Engineer: The target is nicotinamide-nucleotide adenylyltransferase from Thermoprotei.
Target sequence: MKFPRRAIFFGRFQPFHKGHLYVAENILKEYEEIVFLVGMSTESHTERNPFTAGERIEMIRLAMKEAGFDLSRVITSALPTLEIHIASAHHAIYASPHSEAIFIGNPIVSQILREAGFNVIVPKPYKREIYNGTLIRRYMAEQNDKWRELVPKSVAEFLDSIKATERLKNITSPSERHILGEENSLD
Starting binder, 65 residues: RRIRYSREEREILRLFEDLMFDDDDDDDLEKRFLSAMRRSSGISRSVFELIIDVAKSFFRFIFRF

Analyst: Everything that follows is computed: the structures are models, and each outcome rests on a prediction model's interface score, not on a lab assay.

Engineer: The first variant swaps F48→Y and F59→L in helix 3, and F63→V in the loop after it. F48 packs against the target's E115, F59 against its F10, L113 and F118, and F63 against its S99, I102 and F118. What happens?

Analyst: Computed binding goes up, so all three swaps enter the baseline. Y48 now hydrogen-bonds to E115 and reaches I112, L59 keeps all of F59's contacts, and V63 sits on H98 and S99 with a backbone-to-backbone bond to S99. The tyrosine's hydroxyl probably suits the acidic E115, but the three swaps can't be separated.

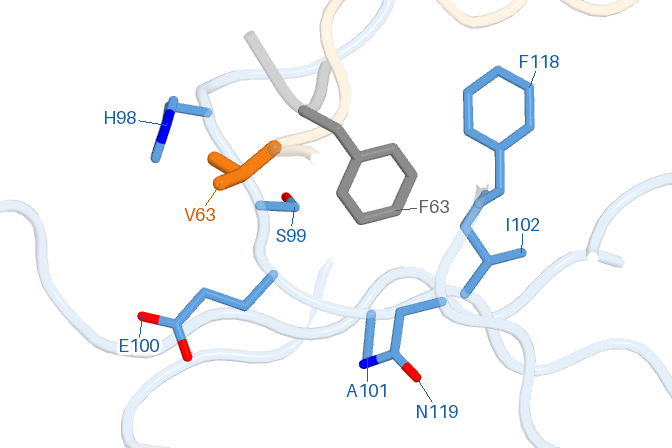
F63→V, with the old side chain in gray, the new one in orange and target residues including H98, S99, I102 and F118 in blue. These views use one predicted model apiece and draw its polar contacts as dashes; the text goes by what most predictions agree on, which may be fewer bonds.

Engineer: Next come E17→H in helix 1, I52→M in helix 3 and I62→W in the final loop. E17 touches the target's M40, T81 and L82 and bonds to L82's backbone; I52 sits on I112 and A116; I62 on I8, I102 and F118.

Analyst: Predicted affinity is essentially unchanged, and the baseline stays. W62 spreads over I8, F10, L37, A92, I93, A95 and S96, and M52 adds E115. But H17 makes only marginal contact and loses the bond to L82, so gains and losses may simply cancel.

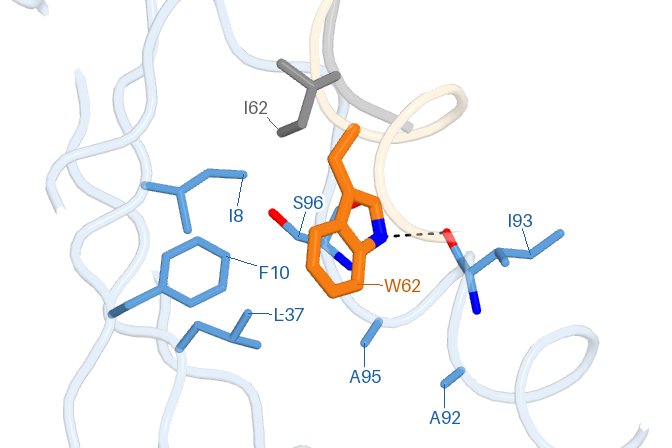
I62→W, drawn with target residues I8, F10, L37, A92, I93, A95 and S96.

Engineer: This variant has L13→R in helix 1, D23→R in the loop after that helix, and K56→R in helix 3. L13 packs on the target's I86 and K56 on its A116. D23 bonds to H20 and to the backbone of R12 and F13.

Analyst: The modelled interaction gets much weaker, and none of it is kept. R23 loses every one of those bonds and lies near F9 and G105, R13 finds no lasting contact, and R56 moves to F118. Putting a positive charge beside the target's R12 is a likely problem, though R13 may share the blame.

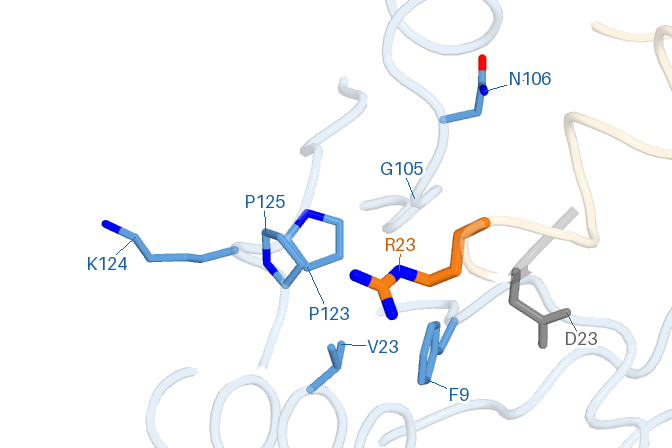
D23→R, drawn with target residues including F9, G105 and N106.

Engineer: Now E30→T in helix 2, L59→P in helix 3 and V63→N in the final loop. E30 bonds to the target's N106 and packs on I108; L59 and V63 hold the contacts they gained in the first variant.

Analyst: Disfavored by the calculation; the baseline holds. T30 keeps N106 but drops I108, P59 touches nothing steadily, and N63 retains only a bond to H98. Proline tends to disrupt helices, which may be why position 59 loses its grip.

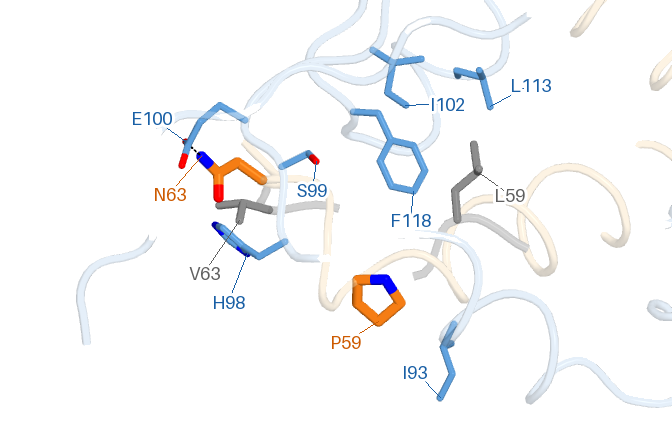
V63→N and L59→P, drawn with target residues including H98, S99, I102, L113 and F118.

Engineer: The next one has I3→N in the first loop, F16→Y in helix 1 and F65→W at the chain's end. I3 grazes the target's I86, F16 packs on V109, I112 and L113, and F65 on F118 and N119.

Analyst: Predicted affinity falls, so nothing carries over. N3 has no steady contact, Y16 loses L113, and W65 swings to H98. One possible reason is that tyrosine's polar hydroxyl is a poor match for the greasy patch under F16.

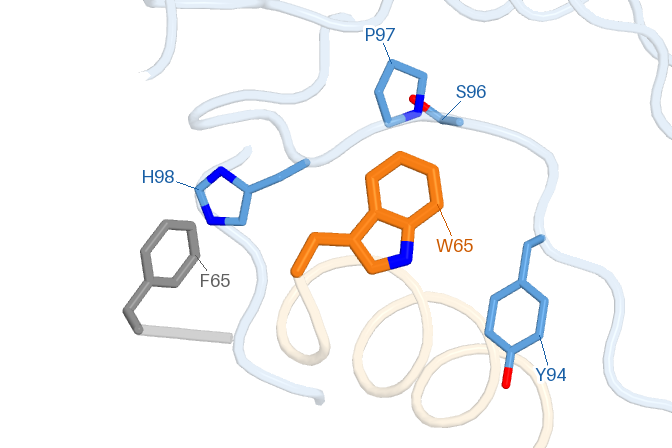
F65→W, with the old binder laid onto the new pose and target residues Y94, S96, P97 and H98 drawn.

Engineer: I3→A, L13→F and D24→V form this variant. D24, next to D23, has salt bridges to the target's R12 and R137 and hydrogen bonds to N132, G133 and T134.

Analyst: Computed binding goes down, and the baseline is untouched. F13 still packs on I86, and A3 gives up only a slight contact. V24 merely rests on N132: an uncharged side chain can't pair with two arginines, which is the likeliest cause.

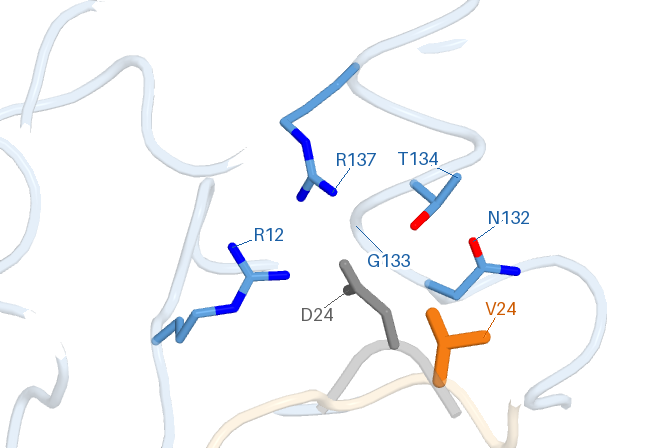
D24→V, drawn with target residues R12, N132, G133, T134 and R137.

Engineer: What about I3→T, E17→Y and D23→E together? The old residues have the contacts already described.

Analyst: No real change by the calculation, so the baseline stays. E23 preserves D23's contacts with G11, H20, R12 and F13. Y17 packs on T81 and L82 and bonds to P80's backbone, while T3 touches nothing steadily. Neighboring D24 loses its salt bridge to R12, perhaps because the longer E23 crowds it.

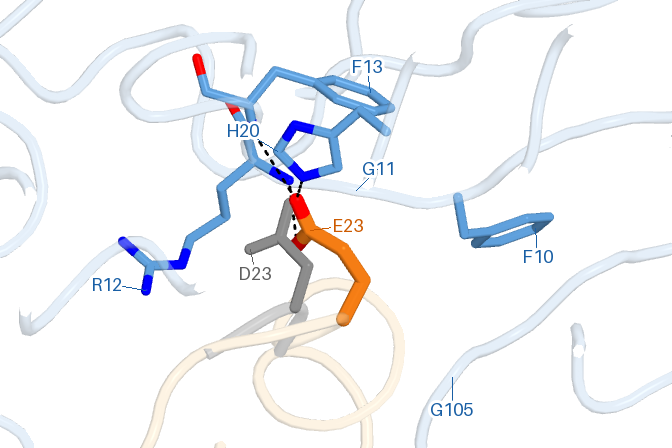
D23→E, drawn with target residues including G11, R12, F13 and H20.

Engineer: This variant pairs E17→Y with F61→P. F61, in the final loop, packs on the target's I8 and S96.

Analyst: The modelled interaction gets stronger, and both swaps join the baseline. Y17 keeps M40, T81 and L82 and bonds to the backbone of P80, while P61 settles on A92 and Y94. Tyrosine can pack and hydrogen-bond at once, which may help, but the gain belongs to the pair.

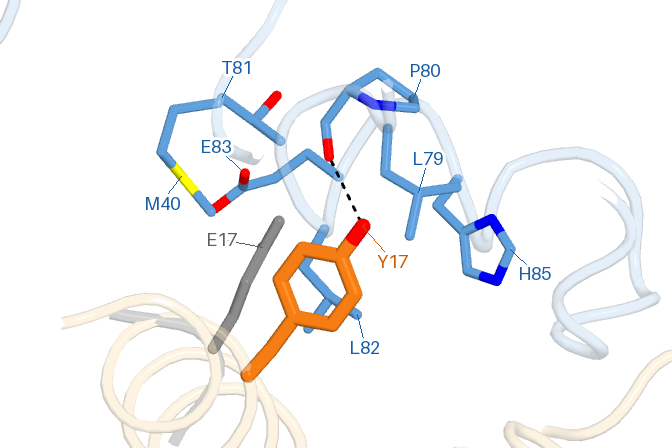
E17→Y, drawn with target residues including M40, P80, T81 and L82.

Engineer: Next are K56→R and S57→D in helix 3, with F65→Q at the chain's end. K56 packs on the target's A116, S57 grazes A92 and I93, and F65 sits on F118.

Analyst: Favored by the calculation; all three are carried forward. R56 still packs on A116 and now bonds to its backbone. D57 keeps the same faint contacts, and Q65 only brushes G117 and F118. The arginine's extra bond is a plausible source of the gain, though no variant isolates it.

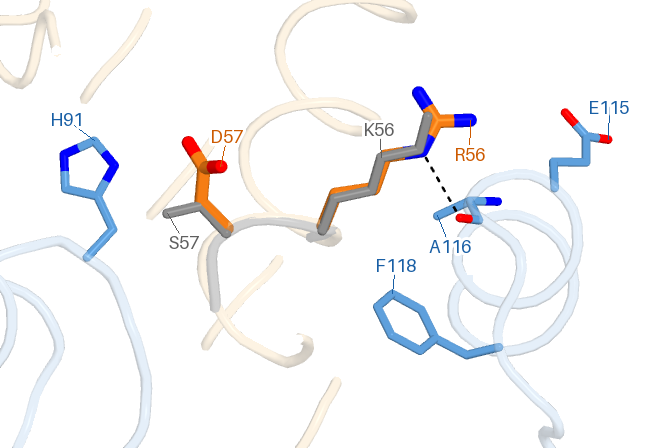
K56→R and S57→D, drawn with target residues H91, E115, A116 and F118.

Engineer: Both loop aspartates are lengthened here: D23→E and D24→E. In the baseline they still hold H20, R12, F13, R137 and G133 of the target.

Analyst: Predicted affinity falls, and the aspartates stay. The glutamates keep most of those bonds, including both salt bridges, and E24 even adds T134. Away from the swaps, the binder's I3 and Y5 lose the target's H91. The local contacts don't explain the drop; the extra length may fit less neatly.

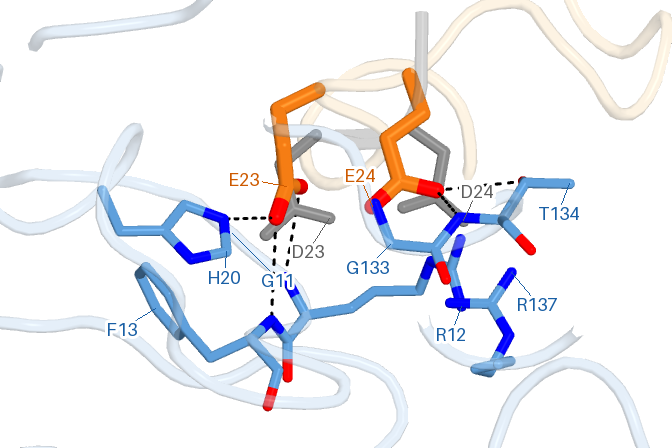
D24→E and D23→E, drawn with target residues G11, R12, F13, H20, G133, T134 and R137.

Engineer: Now E30→D in helix 2 and I62→L in the final loop. E30 touches the target's N106 and I108; I62 packs on I8, I93, Y94 and S96, with a backbone pairing to S99.

Analyst: The calculation disfavors it, leaving the baseline as it was. D30 keeps both contacts. L62 retains I8 and the S99 pairing but exchanges the rest for A92, so leucine's different shape may fill this groove less well.

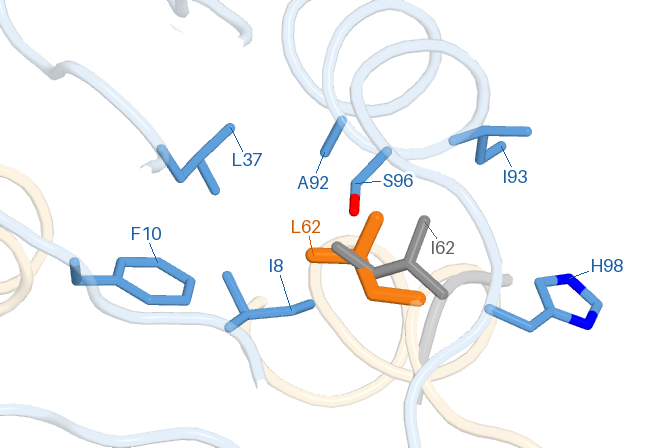
I62→L, drawn with target residues including I8, A92, I93 and S96.

Engineer: The swaps here are D26→Y in the loop before helix 2, A55→D in helix 3 and P61→Y in the final loop. D26 has a salt bridge to the target's R48, A55 lies lightly against L113, A116 and F118, and P61 packs on A92 and Y94.

Analyst: Computed binding drops sharply, and the modelled pose shifts; all three are dropped. Y26 barely meets R128 and Y61 touches nothing steadily. D55 bonds to S88 and A89's backbone, yet a charge introduced beside nonpolar residues is a likely strain.

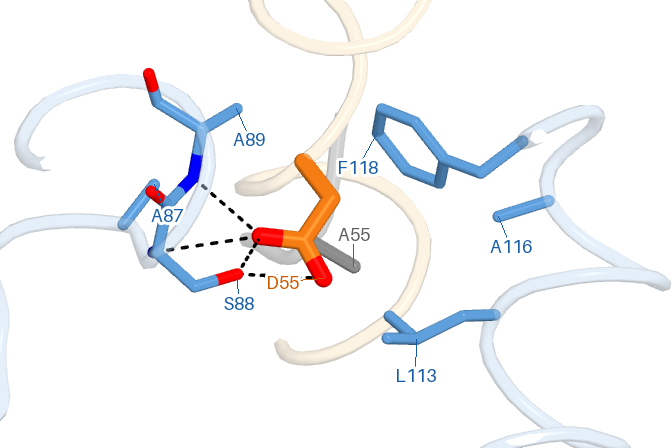
A55→D, drawn with target residues including S88, A89, L113, A116 and F118.

Engineer: I3→S, I62→L and R64→P come next. I3 now packs on the target's H91. R64, in the final loop, packs on H98, pairs backbone-to-backbone with S99 and has a salt bridge to E100.

Analyst: The modelled interaction weakens, so the baseline remains. S3 loses H91, L62 keeps I8, S96 and S99, and P64 only skims H98 and S99. Losing the charge pair with E100 probably matters, but three swaps are mixed.

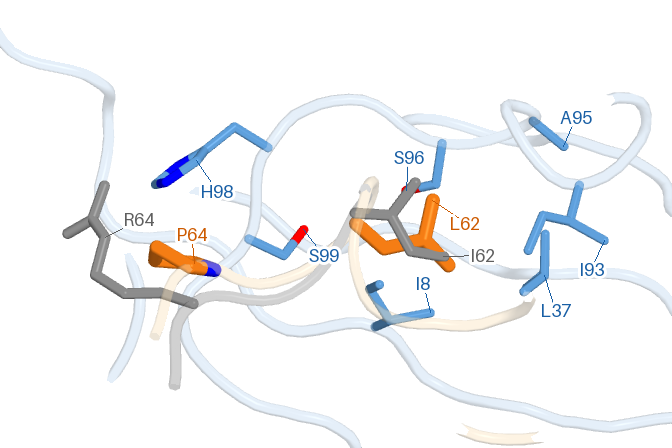
I62→L and R64→P, drawn with target residues including I8, I93, S96, H98 and S99.

Engineer: And R64→P with D23→E?

Analyst: Predicted affinity goes down here too, and neither swap is kept. E23 holds G11, H20, R12 and F13, whereas P64 keeps only H98. Again the missing arginine charge is the simplest suspect, though D24 also loses its salt bridge to R12.

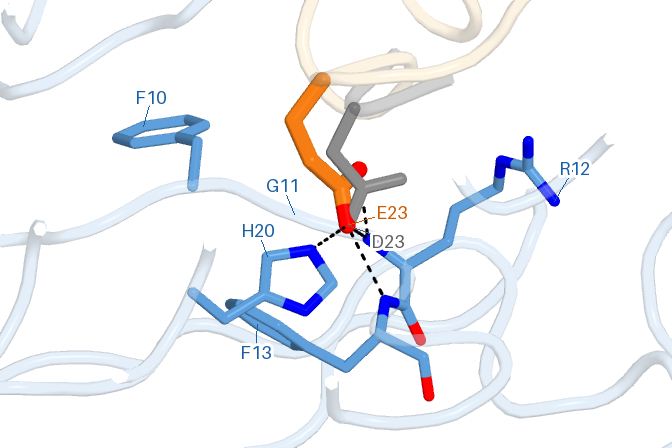
D23→E, drawn with target residues F10, G11, R12, F13 and H20.

Engineer: This variant joins R10→P in helix 1 to L59→I in helix 3. R10 only grazes the target's L82; L59 packs on I102, L113 and F118.

Analyst: A large loss in computed binding; the baseline stands. I59 gives up L113, and P10 makes only a slight contact with I84. Since R10 did so little at the interface, a proline disturbing helix 1 is a reasonable guess, but I59 could contribute.

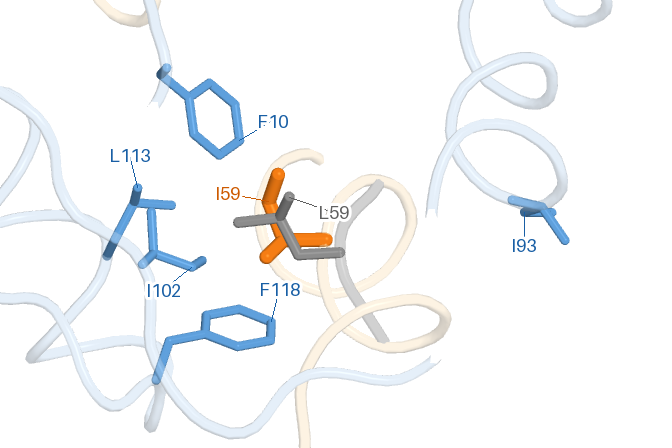
L59→I, drawn with target residues F10, I93, I102, L113 and F118.

Engineer: I52→V in helix 3 is combined with V63→K and Q65→Y in the final loop. I52 packs on the target's I112, E115 and A116, V63 on I102 and F118, and Q65 brushes G117 and F118.

Analyst: The calculation disfavors this, and nothing is adopted. V52 keeps only A116, while K63 and Y65 have no steady contact. A charged lysine is unlikely to settle against I102 and F118.

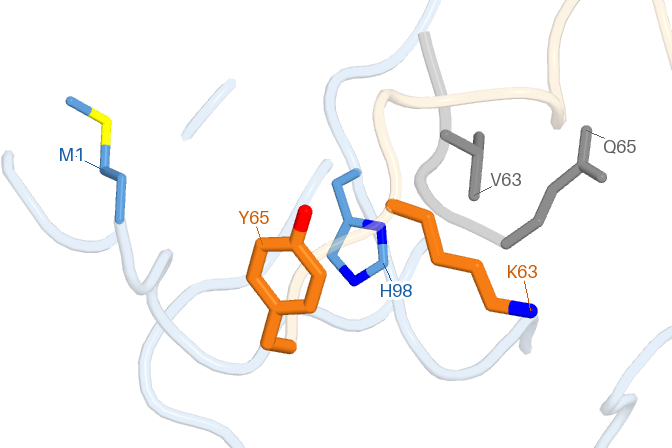
V63→K and Q65→Y, with the old binder laid onto the new pose and target residues M1 and H98 drawn.

Engineer: Next, D18→N and M20→Y in helix 1, with I52→Q in helix 3. D18 skims the target's M40, and M20 packs on F10 and V109.

Analyst: Predicted affinity falls, and the baseline is unchanged. N18 packs on M40 and Y20 gains I104 and L113, but Q52 is left with A116 alone. A polar glutamine may suit I112 poorly; the extra contacts elsewhere evidently don't compensate.

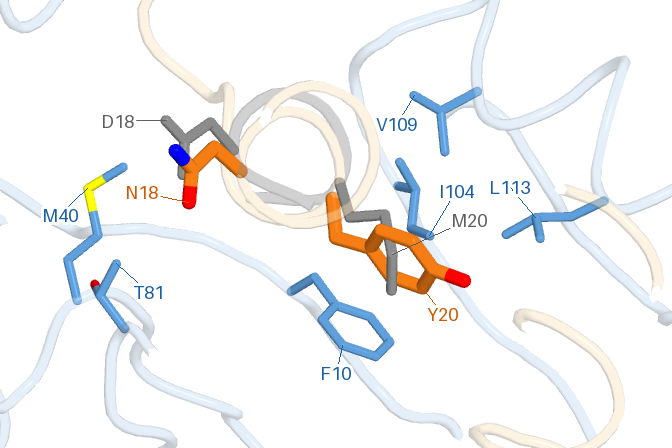
M20→Y and D18→N, drawn with target residues F10, M40, T81, I104, V109 and L113.

Engineer: Then R10→D in helix 1 and R56→Q in helix 3. R56 packs on the target's A116 and bonds to its backbone.

Analyst: Predicted affinity holds level, so the baseline keeps its arginines. D10 packs on H85, and Q56 preserves both A116 contacts while adding F118. Hydrogen-bonding ability may matter more at 56 than a positive charge.

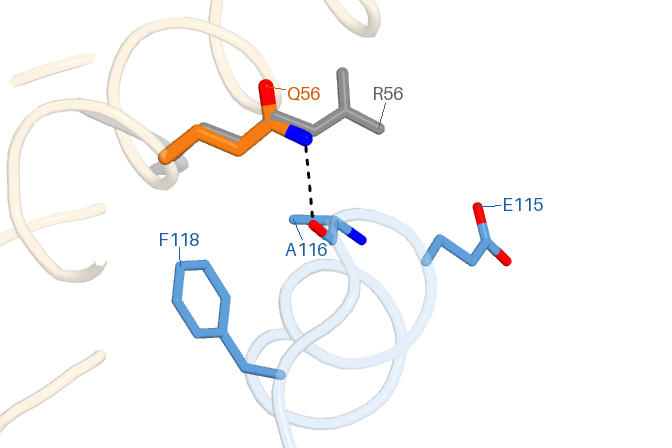
R56→Q, drawn with target residues E115, A116 and F118.

Engineer: Which design comes out on top?

Analyst: The baseline with F48→Y, F59→L, F63→V, E17→Y, F61→P, K56→R, S57→D and F65→Q. Its computed binding is far better than the starting design's.
Final binder: RRIRYSREEREILRLFYDLMFDDDDDDDLEKRFLSAMRRSSGISRSVYELIIDVARDFLRPIVRQ

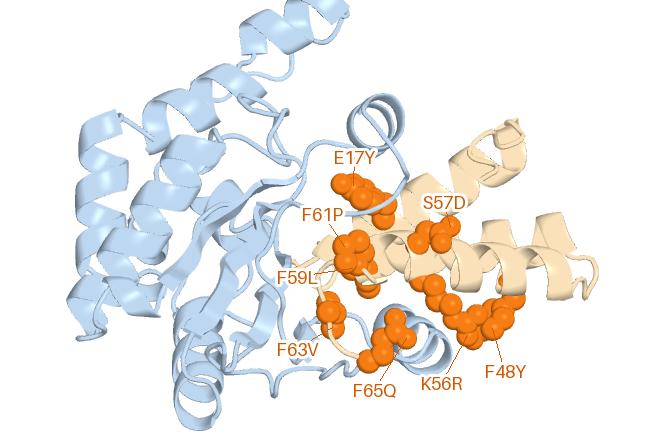
The whole final complex, with the target in pale blue, the binder in pale orange and the side chains that differ from the start as orange spheres.

Engineer: So what does this target want from a binder?

Analyst: The predictions favor acidic side chains in the loop after helix 1. D23 and D24 face the target's R12, H20 and R137; arginine at 23 and valine at 24 both appear in weaker variants. Glutamate at 23 ranges from neutral to worse, always in company, so aspartate is the safer choice.

The greasy surface calls for nonpolar side chains of the right shape: F16 on V109, I112 and L113; M20 on F10 and V109; I52 on I112 and A116; L59 on L113 and F118; I62 on I8 and I93; V63 on I102 and F118. Methionine at 52 and tryptophan at 62 are tolerated together, while polar or charged replacements at 52 and 63 occur only in losing combinations.

Around the rim, side chains that can both pack and hydrogen-bond look useful: Y17 at P80, Y48 at E115, and R56 or glutamine at A116. R64 seems worth keeping for E100, since both variants without it do worse.

Avoid positive charge near R12, a new charge at 55, and proline within the helices. Proline at 61, in a loop, is part of a favored pair. Most swaps were tested in groups, so these are leanings rather than proven rules.